Engineering a minibinder against yeast mitochondrial inner membrane protease subunit 1

The starting design was a 67-residue minibinder with two helices and an acidic tail. Its second helix lay across the target, mitochondrial inner membrane protease subunit 1 of Saccharomyces cerevisiae, while the first helix made flanking contacts and the tail reached a patch of strands and loops. All structures and binding outcomes here are computer predictions, not measurements.

Target sequence: TVGTLPIWSKTFSYAIRSLCFLHIIHMYAYEFTETRGESMLPTLSATNDYVHVLKNFQNGRGIKMGDCIVALKPTDPNHRICKRVTGMPGDLVLVDPSTIVNYVGDVLVDEERFGTYIKVPEGHVWVTGDNLSHSLDSRTYNALPMGLIMGKIVAANNFDKPFWDGSIRNIWGFKWINNTFLDVQAKSN

Starting binder sequence: GITYDELYDLLYEKYKGKIPELVDPEYLLNRFTSIILHHIQMEEKVRKYLGDDGDDDDDDDDDDDFN

Predicted complex (target, then binder):
Amino acid sequence: TVGTLPIWSKTFSYAIRSLCFLHIIHMYAYEFTETRGESMLPTLSATNDYVHVLKNFQNGRGIKMGDCIVALKPTDPNHRICKRVTGMPGDLVLVDPSTIVNYVGDVLVDEERFGTYIKVPEGHVWVTGDNLSHSLDSRTYNALPMGLIMGKIVAANNFDKPFWDGSIRNIWGFKWINNTFLDVQAKSN
Amino acid sequence: GITYDELYDLLYEKYKGKIPELVDPEYLLNRFTSIILHHIQMEEKVRKYLGDDGDDDDDDDDDDDFN
């Protein structure tokens, strides 16, 4: 009969259950995946950055101004993008903040384009990369439909950093990706 | 570098009288100030990331992708 299982078949059963559980978590709640490109420098490095993504923010549920998100690329949905939300639905947003950044940096700017703003449509967010000079974002493809949002980035590792640098909090370049805009968001409601 | 209050005051003078009546000007200016200061800080950090002689890369219009 098959009334008892040997020790190694129990081990195999637990191994399979663990793998299935991890697969389900990866499908529905959490993703750990590599990013590339320069658009989020210095928040994310151009090489060997891996991000911790919470997927329970799909369709923009719970997303706040200043969050870093993963979304489908609006010009090519076979690809994904990583950007920071800099405008919420119904907000007035700076179309191109680089003109003011350059003005403060004593770079000559076009006064006519200084601080131009538009209203973000309902069901959309405005997204920009942290590295404005090397980012294709809402300044190019306009406000991002919230339905394209796949998740929120909460932390990153960089595997160009050593496993151990003297602090347990920095294993493989670990860092939290914090939202420093929360105080402004609280005032908006 | 420029402080939050200095930047807020600069934006206040530039947008004075140009904000729609139904929009809270204090909220809008604080939001704009936060975004601009964020990008000023990011630009400074990028310069340090690339080093003191960090010229612009010759990278084309590359976008973020996941592998």
């Amino acid at each position: 009969t098959v009334g008892t299982l040997p020790i190694w078949s129990k081990t195999f059963s637990y191994a399979i259950r663990s793998l299935c559980f991890l697969h389900i978590i990866h499908m529905y709640a959490y993703e750990f995946t590599e990013t590339r490109g320069e658009s989020m420098l210095p928040t994310l490095s151009a090489t060997n950055d891996y991000v911790h993504v919470l997927k329970n923010f799909q369709n923009g549920r719970g997303i706040k101004m200043g969050d870093c998100i993963v979304a489908l690329k609006p010009t090519d949905p076979n690809h994904r993008i990583c950007k920071r939300v800099t405008g919420m639905p119904g907000d007035l947003v700076l179309v191109d903040p680089s003109t003011i950044v350059n003005y403060v940096g004593d770079v000559l700017v076009d006064e006519e384009r200084f601080g131009t703003y538009i209203k973000v449509p309902e069901g959309h967010v405005w997204v920009t990369g942290d590295n404005l000079s090397h980012s294709l974002d809402s300044r190019t493809y306009n406000a991002l439909p919230m339905g394209l949002i796949m998740g929120k980035i909460v932390a990153a590792n960089n595997f160009d950093k050593p496993f151990w640098d003297g602090s347990i909090r920095n294993i493989w370049g670990f860092k939290w990706i914090n939202n420093t805009f929360l105080d402004v968001q609280a005032k908006s409601n | 570098g420029i402080t939050y209050d200095e930047l807020y005051d600069l934006l206040y003078e530039k947008y004075k009288g140009k904000i729609p009546e139904l929009v809270d000007p204090e909220y809008l200016l604080n939001r704009f100030t936060s975004i601009i200061l964020h990008h000023i800080q990011m630009e400074e950090k990028v310069r340090k990331y690339l080093g003191d002689d960090g010229d612009d890369d010759d990278d084309d219009d590359d976008d973020d992708d996941f592998n």

On the binder's second helix, Phe32 and Ile36 covered a hydrophobic surface around target Leu94, and His38 hydrogen-bonded to target Asp130. In the tail, Phe66 nestled against target Val70 and Ile81.

The first mutant of the binder had phenylalanine in place of Leu10, lysine in place of His39 and phenylalanine in place of Asp61. It was predicted to bind worse. His39 had rested against target Pro97 and Leu132, but the mutant could not be placed reliably, leaving the cause unclear.

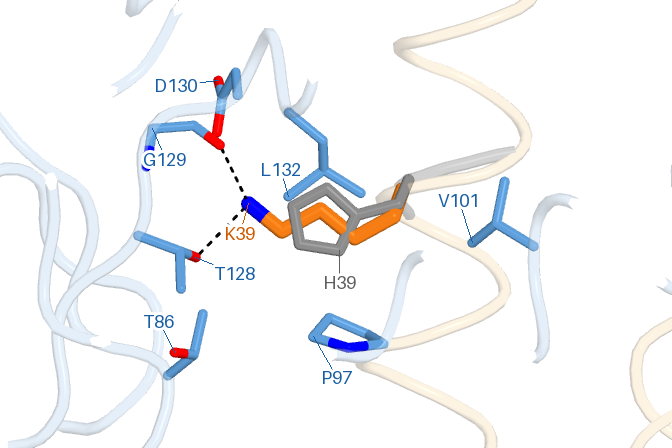
Lysine (orange) in place of binder His39 (gray), with target residues including Pro97 and Leu132 in blue. Throughout, dashed lines are the polar contacts of just the one model drawn; the text counts only contacts that most of the models share.

Leucine in place of both Lys45 and Asp63, with histidine in place of Asp64, slightly decreased predicted affinity. Leu63 found new neighbors around target Arg36, but these perhaps did not repay the loss of Asp63's salt bridge to target Lys73.

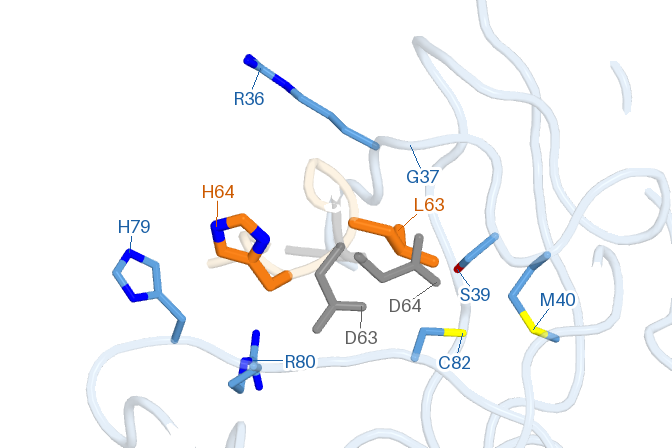
Leucine and histidine in place of binder Asp63 and Asp64, near target Arg36 and His79.

Asparagine in place of Arg31, with isoleucine in place of both Glu43 and Tyr49, left predicted binding about the same. Asn31 still touched target Met65 but lacked arginine's salt bridge to target Asp91, suggesting that the bridge was dispensable or its loss offset. The starting design remained the incumbent, the best so far and the parent of the next mutant.

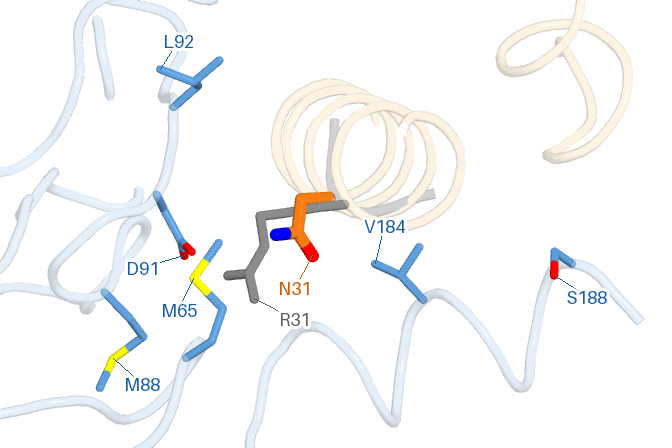
Asparagine in place of binder Arg31, near target Met65 and Asp91.

With phenylalanine in place of Tyr15, leucine in place of Phe32 and threonine in place of Ile36, the modelled interaction got slightly weaker. Phe15, lacking a hydroxyl, lost the hydrogen bond to the backbone of target Gly115. The smaller Leu32 and Thr36 reached only target Leu94 and Ile100, respectively.

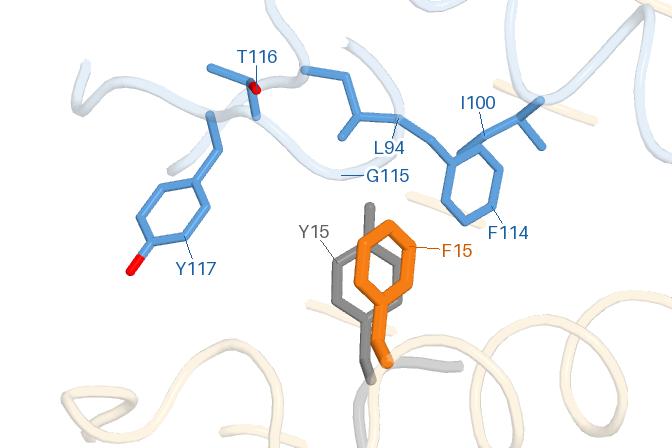
Phenylalanine in place of binder Tyr15, near target Gly115 and Tyr117.

Leucine in place of Tyr27, valine in place of Phe32 and phenylalanine in place of His38 were predicted to impair binding severely. No dependable binding arrangement emerged. Shrinking Phe32 while removing His38's ability to hydrogen-bond may have undermined the second helix's footing.

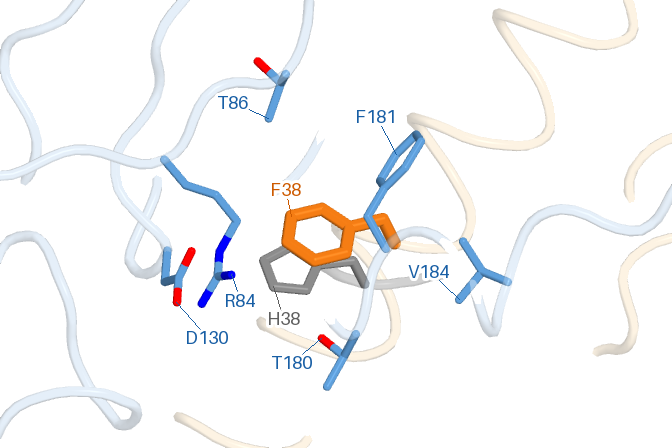
Phenylalanine in place of binder His38, near target Arg84, Asp130 and Phe181.

The next mutant combined lysine in place of Tyr27, leucine in place of Phe32 and threonine in place of Ile36. Predicted affinity decreased. Tyr27 had touched target Ser188, whereas Lys27 found no lasting partner, and Leu32 fell short of target Tyr117. The same mutations at 32 and 36 had cost less alongside Phe15, hinting that Lys27 was the less tolerable companion.

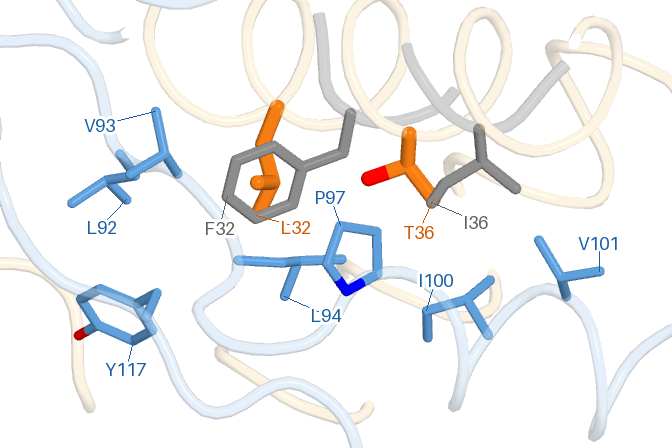
Leucine and threonine in place of binder Phe32 and Ile36, near target Leu94 and Ile100.

Leucine in place of Asn30, phenylalanine in place of Ile36 and valine in place of Lys45 were predicted to destabilize the complex. Leu30 settled against target Val184, but Phe36 exchanged target Pro97 and Val101 for Tyr103, and the first helix's contacts rearranged. The ring may have been too bulky there.

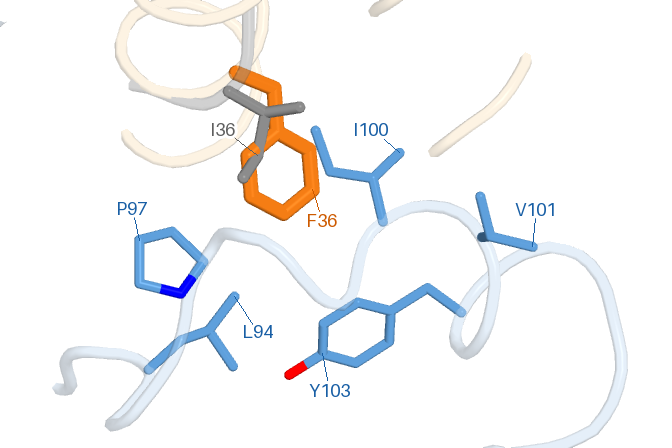
Phenylalanine in place of binder Ile36, near target Ile100 and Tyr103.

Arginine in place of His39, methionine in place of Glu43 and lysine in place of Asn67 left predicted affinity essentially unchanged. Met43 gained hydrophobic contact with target Ile100 and Leu132, and Lys67 formed a salt bridge with target Glu34. However, the binder shifted and Tyr15 lost its hydrogen bond, possibly cancelling those gains.

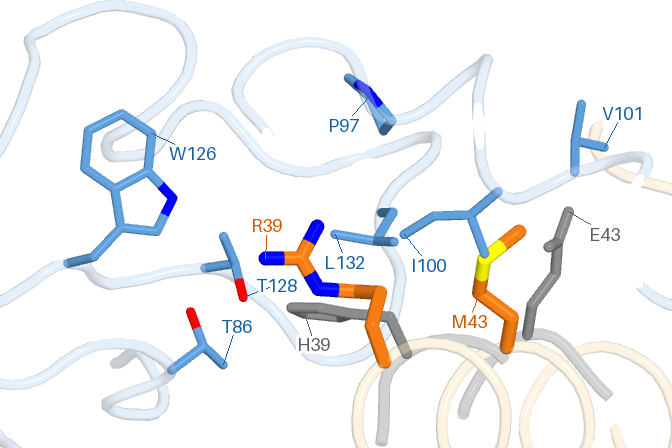
Arginine and methionine in place of binder His39 and Glu43, near target Ile100 and Leu132, with the old binder superimposed on the new pose.

Valine in place of Ile36, arginine in place of Glu43 and serine in place of Asp61 were predicted to improve binding, and this mutant became the incumbent. Where Glu43 had only grazed the target, the longer Arg43 hydrogen-bonded to target Asn102 and the backbone of target Val101. Ser61 newly touched target His134. These gains plausibly mattered, since Val36 retained only target Ile100, though no mutation was tested alone.

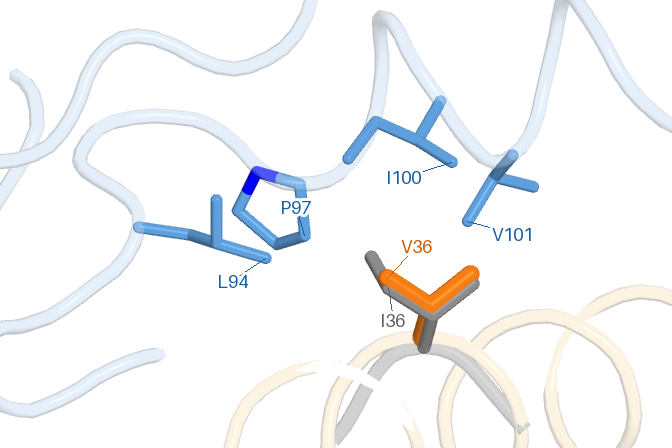
Valine in place of binder Ile36, near target Pro97 and Ile100.

Asparagine in place of Tyr27, tyrosine in place of Asn30 and phenylalanine in place of His38 made the modelled interaction weaker than the new incumbent's. Phe38 still lay against target Arg84 and Phe181 but could not hydrogen-bond to target Asp130. Tyr27's hydrogen bond to target Asp91 also disappeared, and the binder moved. Ring packing alone seemed insufficient here.

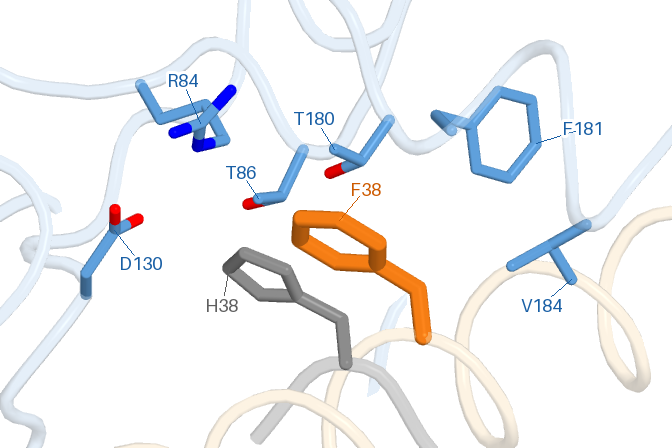
Phenylalanine in place of binder His38, beside target Arg84, Asp130 and Thr180.

A mutant with serine in place of His39, phenylalanine in place of Asp62 and leucine in place of Asp64 was predicted to bind far worse. The short Ser39 scarcely reached target Pro97 and Leu132, Leu64 could not keep aspartate's salt bridge to target Lys73, and the binder shifted. Lost packing and lost charge pairing may both have contributed.

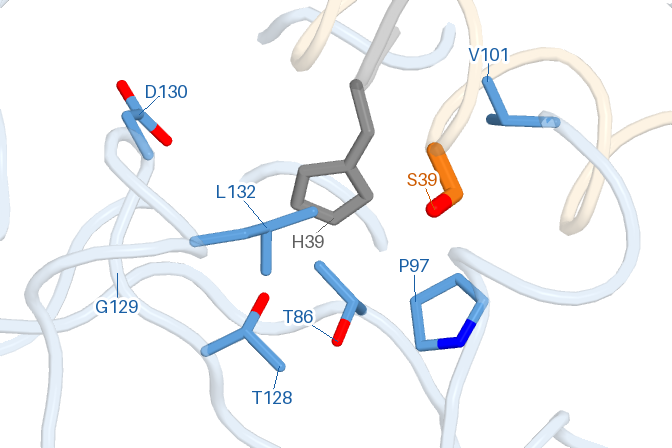
Serine in place of binder His39, near target Pro97, Asp130 and Leu132.

With leucine in place of Lys14, tyrosine in place of Gly54 and serine in place of Asp58, predicted affinity increased, and all three were carried forward. Leu14 gave up a salt bridge to target Glu111 but stayed against target Phe114, while Ser58 made little contact. Tyr54 offered the likeliest explanation: where glycine had no steady partner, it hydrogen-bonded to target Glu38 and Asn131 and leaned on target His134.

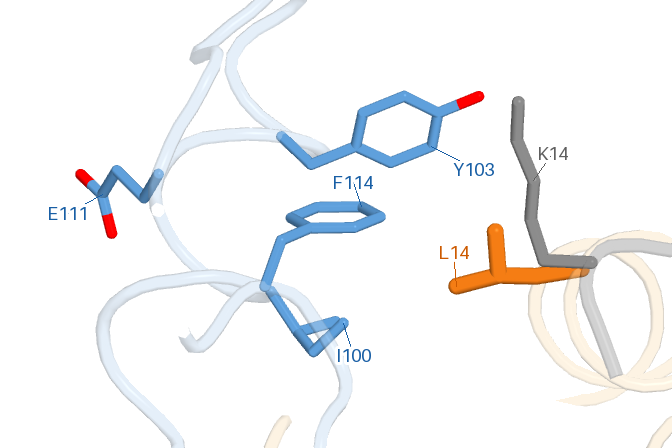
Leucine in place of binder Lys14, near target Glu111 and Phe114.

Lysine in place of Tyr15, leucine in place of Phe32 and isoleucine in place of Val46 were predicted to impair binding. Lys15 traded the bond to target Gly115 for others nearby. Leu32 gained target Phe114 but lost target Leu92, Val93 and Tyr117, suggesting that this surface suited a broad aromatic ring.

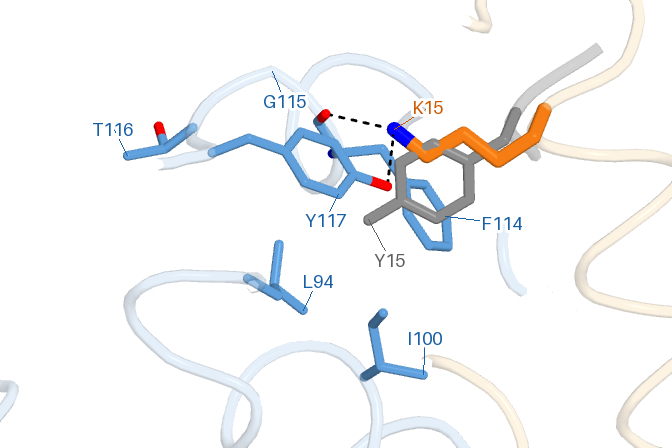
Lysine in place of binder Tyr15, near target Phe114 and Tyr117.

Phenylalanine in place of Leu28, valine in place of Ile35 and isoleucine in place of Val46 were predicted to stabilize the complex slightly, giving a new incumbent. Phe28 kept target Leu92 and added target Tyr117, Val35 lost target Met65, and Ile46 extended to target Asn131. Ile46 had also appeared in the preceding mutant, so it did not ensure a gain.

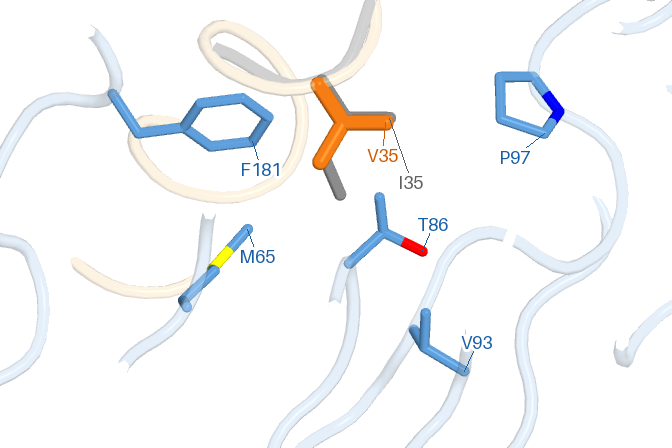
Valine in place of binder Ile35, near target Thr86, Pro97 and Phe181.

This incumbent was the best design overall, carrying Leu14, Phe28, Val35, Val36, Arg43, Ile46, Tyr54, Ser58 and Ser61. It was predicted to bind far better than the start, with moderate confidence in the modelled interface.

Final binder sequence: GITYDELYDLLYELYKGKIPELVDPEYFLNRFTSVVLHHIQMREKIRKYLGDDYDDDSDDSDDDDFN

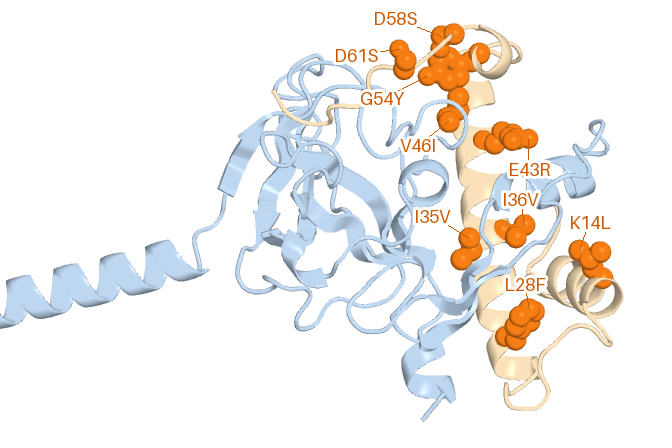
The final complex, with the target pale blue, the binder pale orange and side chains differing from the start as orange spheres.

Because mutations came in groups, preferences at single positions remain inferences. The predictions favored aromatic binder residues at 15, 28 and 32 around target Tyr117, compact aliphatic ones at 35 and 36, and rings able to hydrogen-bond at 27 and 38, facing target Asp91 and Asp130. Farther along, they favored a sizeable side chain at 39, a long hydrogen-bond donor at 43, tyrosine at 54 and an acidic tail near target Lys73, with the unvaried Phe66 packed alongside. They disfavored mutants that shrank Phe32, replaced Tyr27 or His38, put threonine or phenylalanine at 36, put serine or lysine at 39, or removed the charge at 64.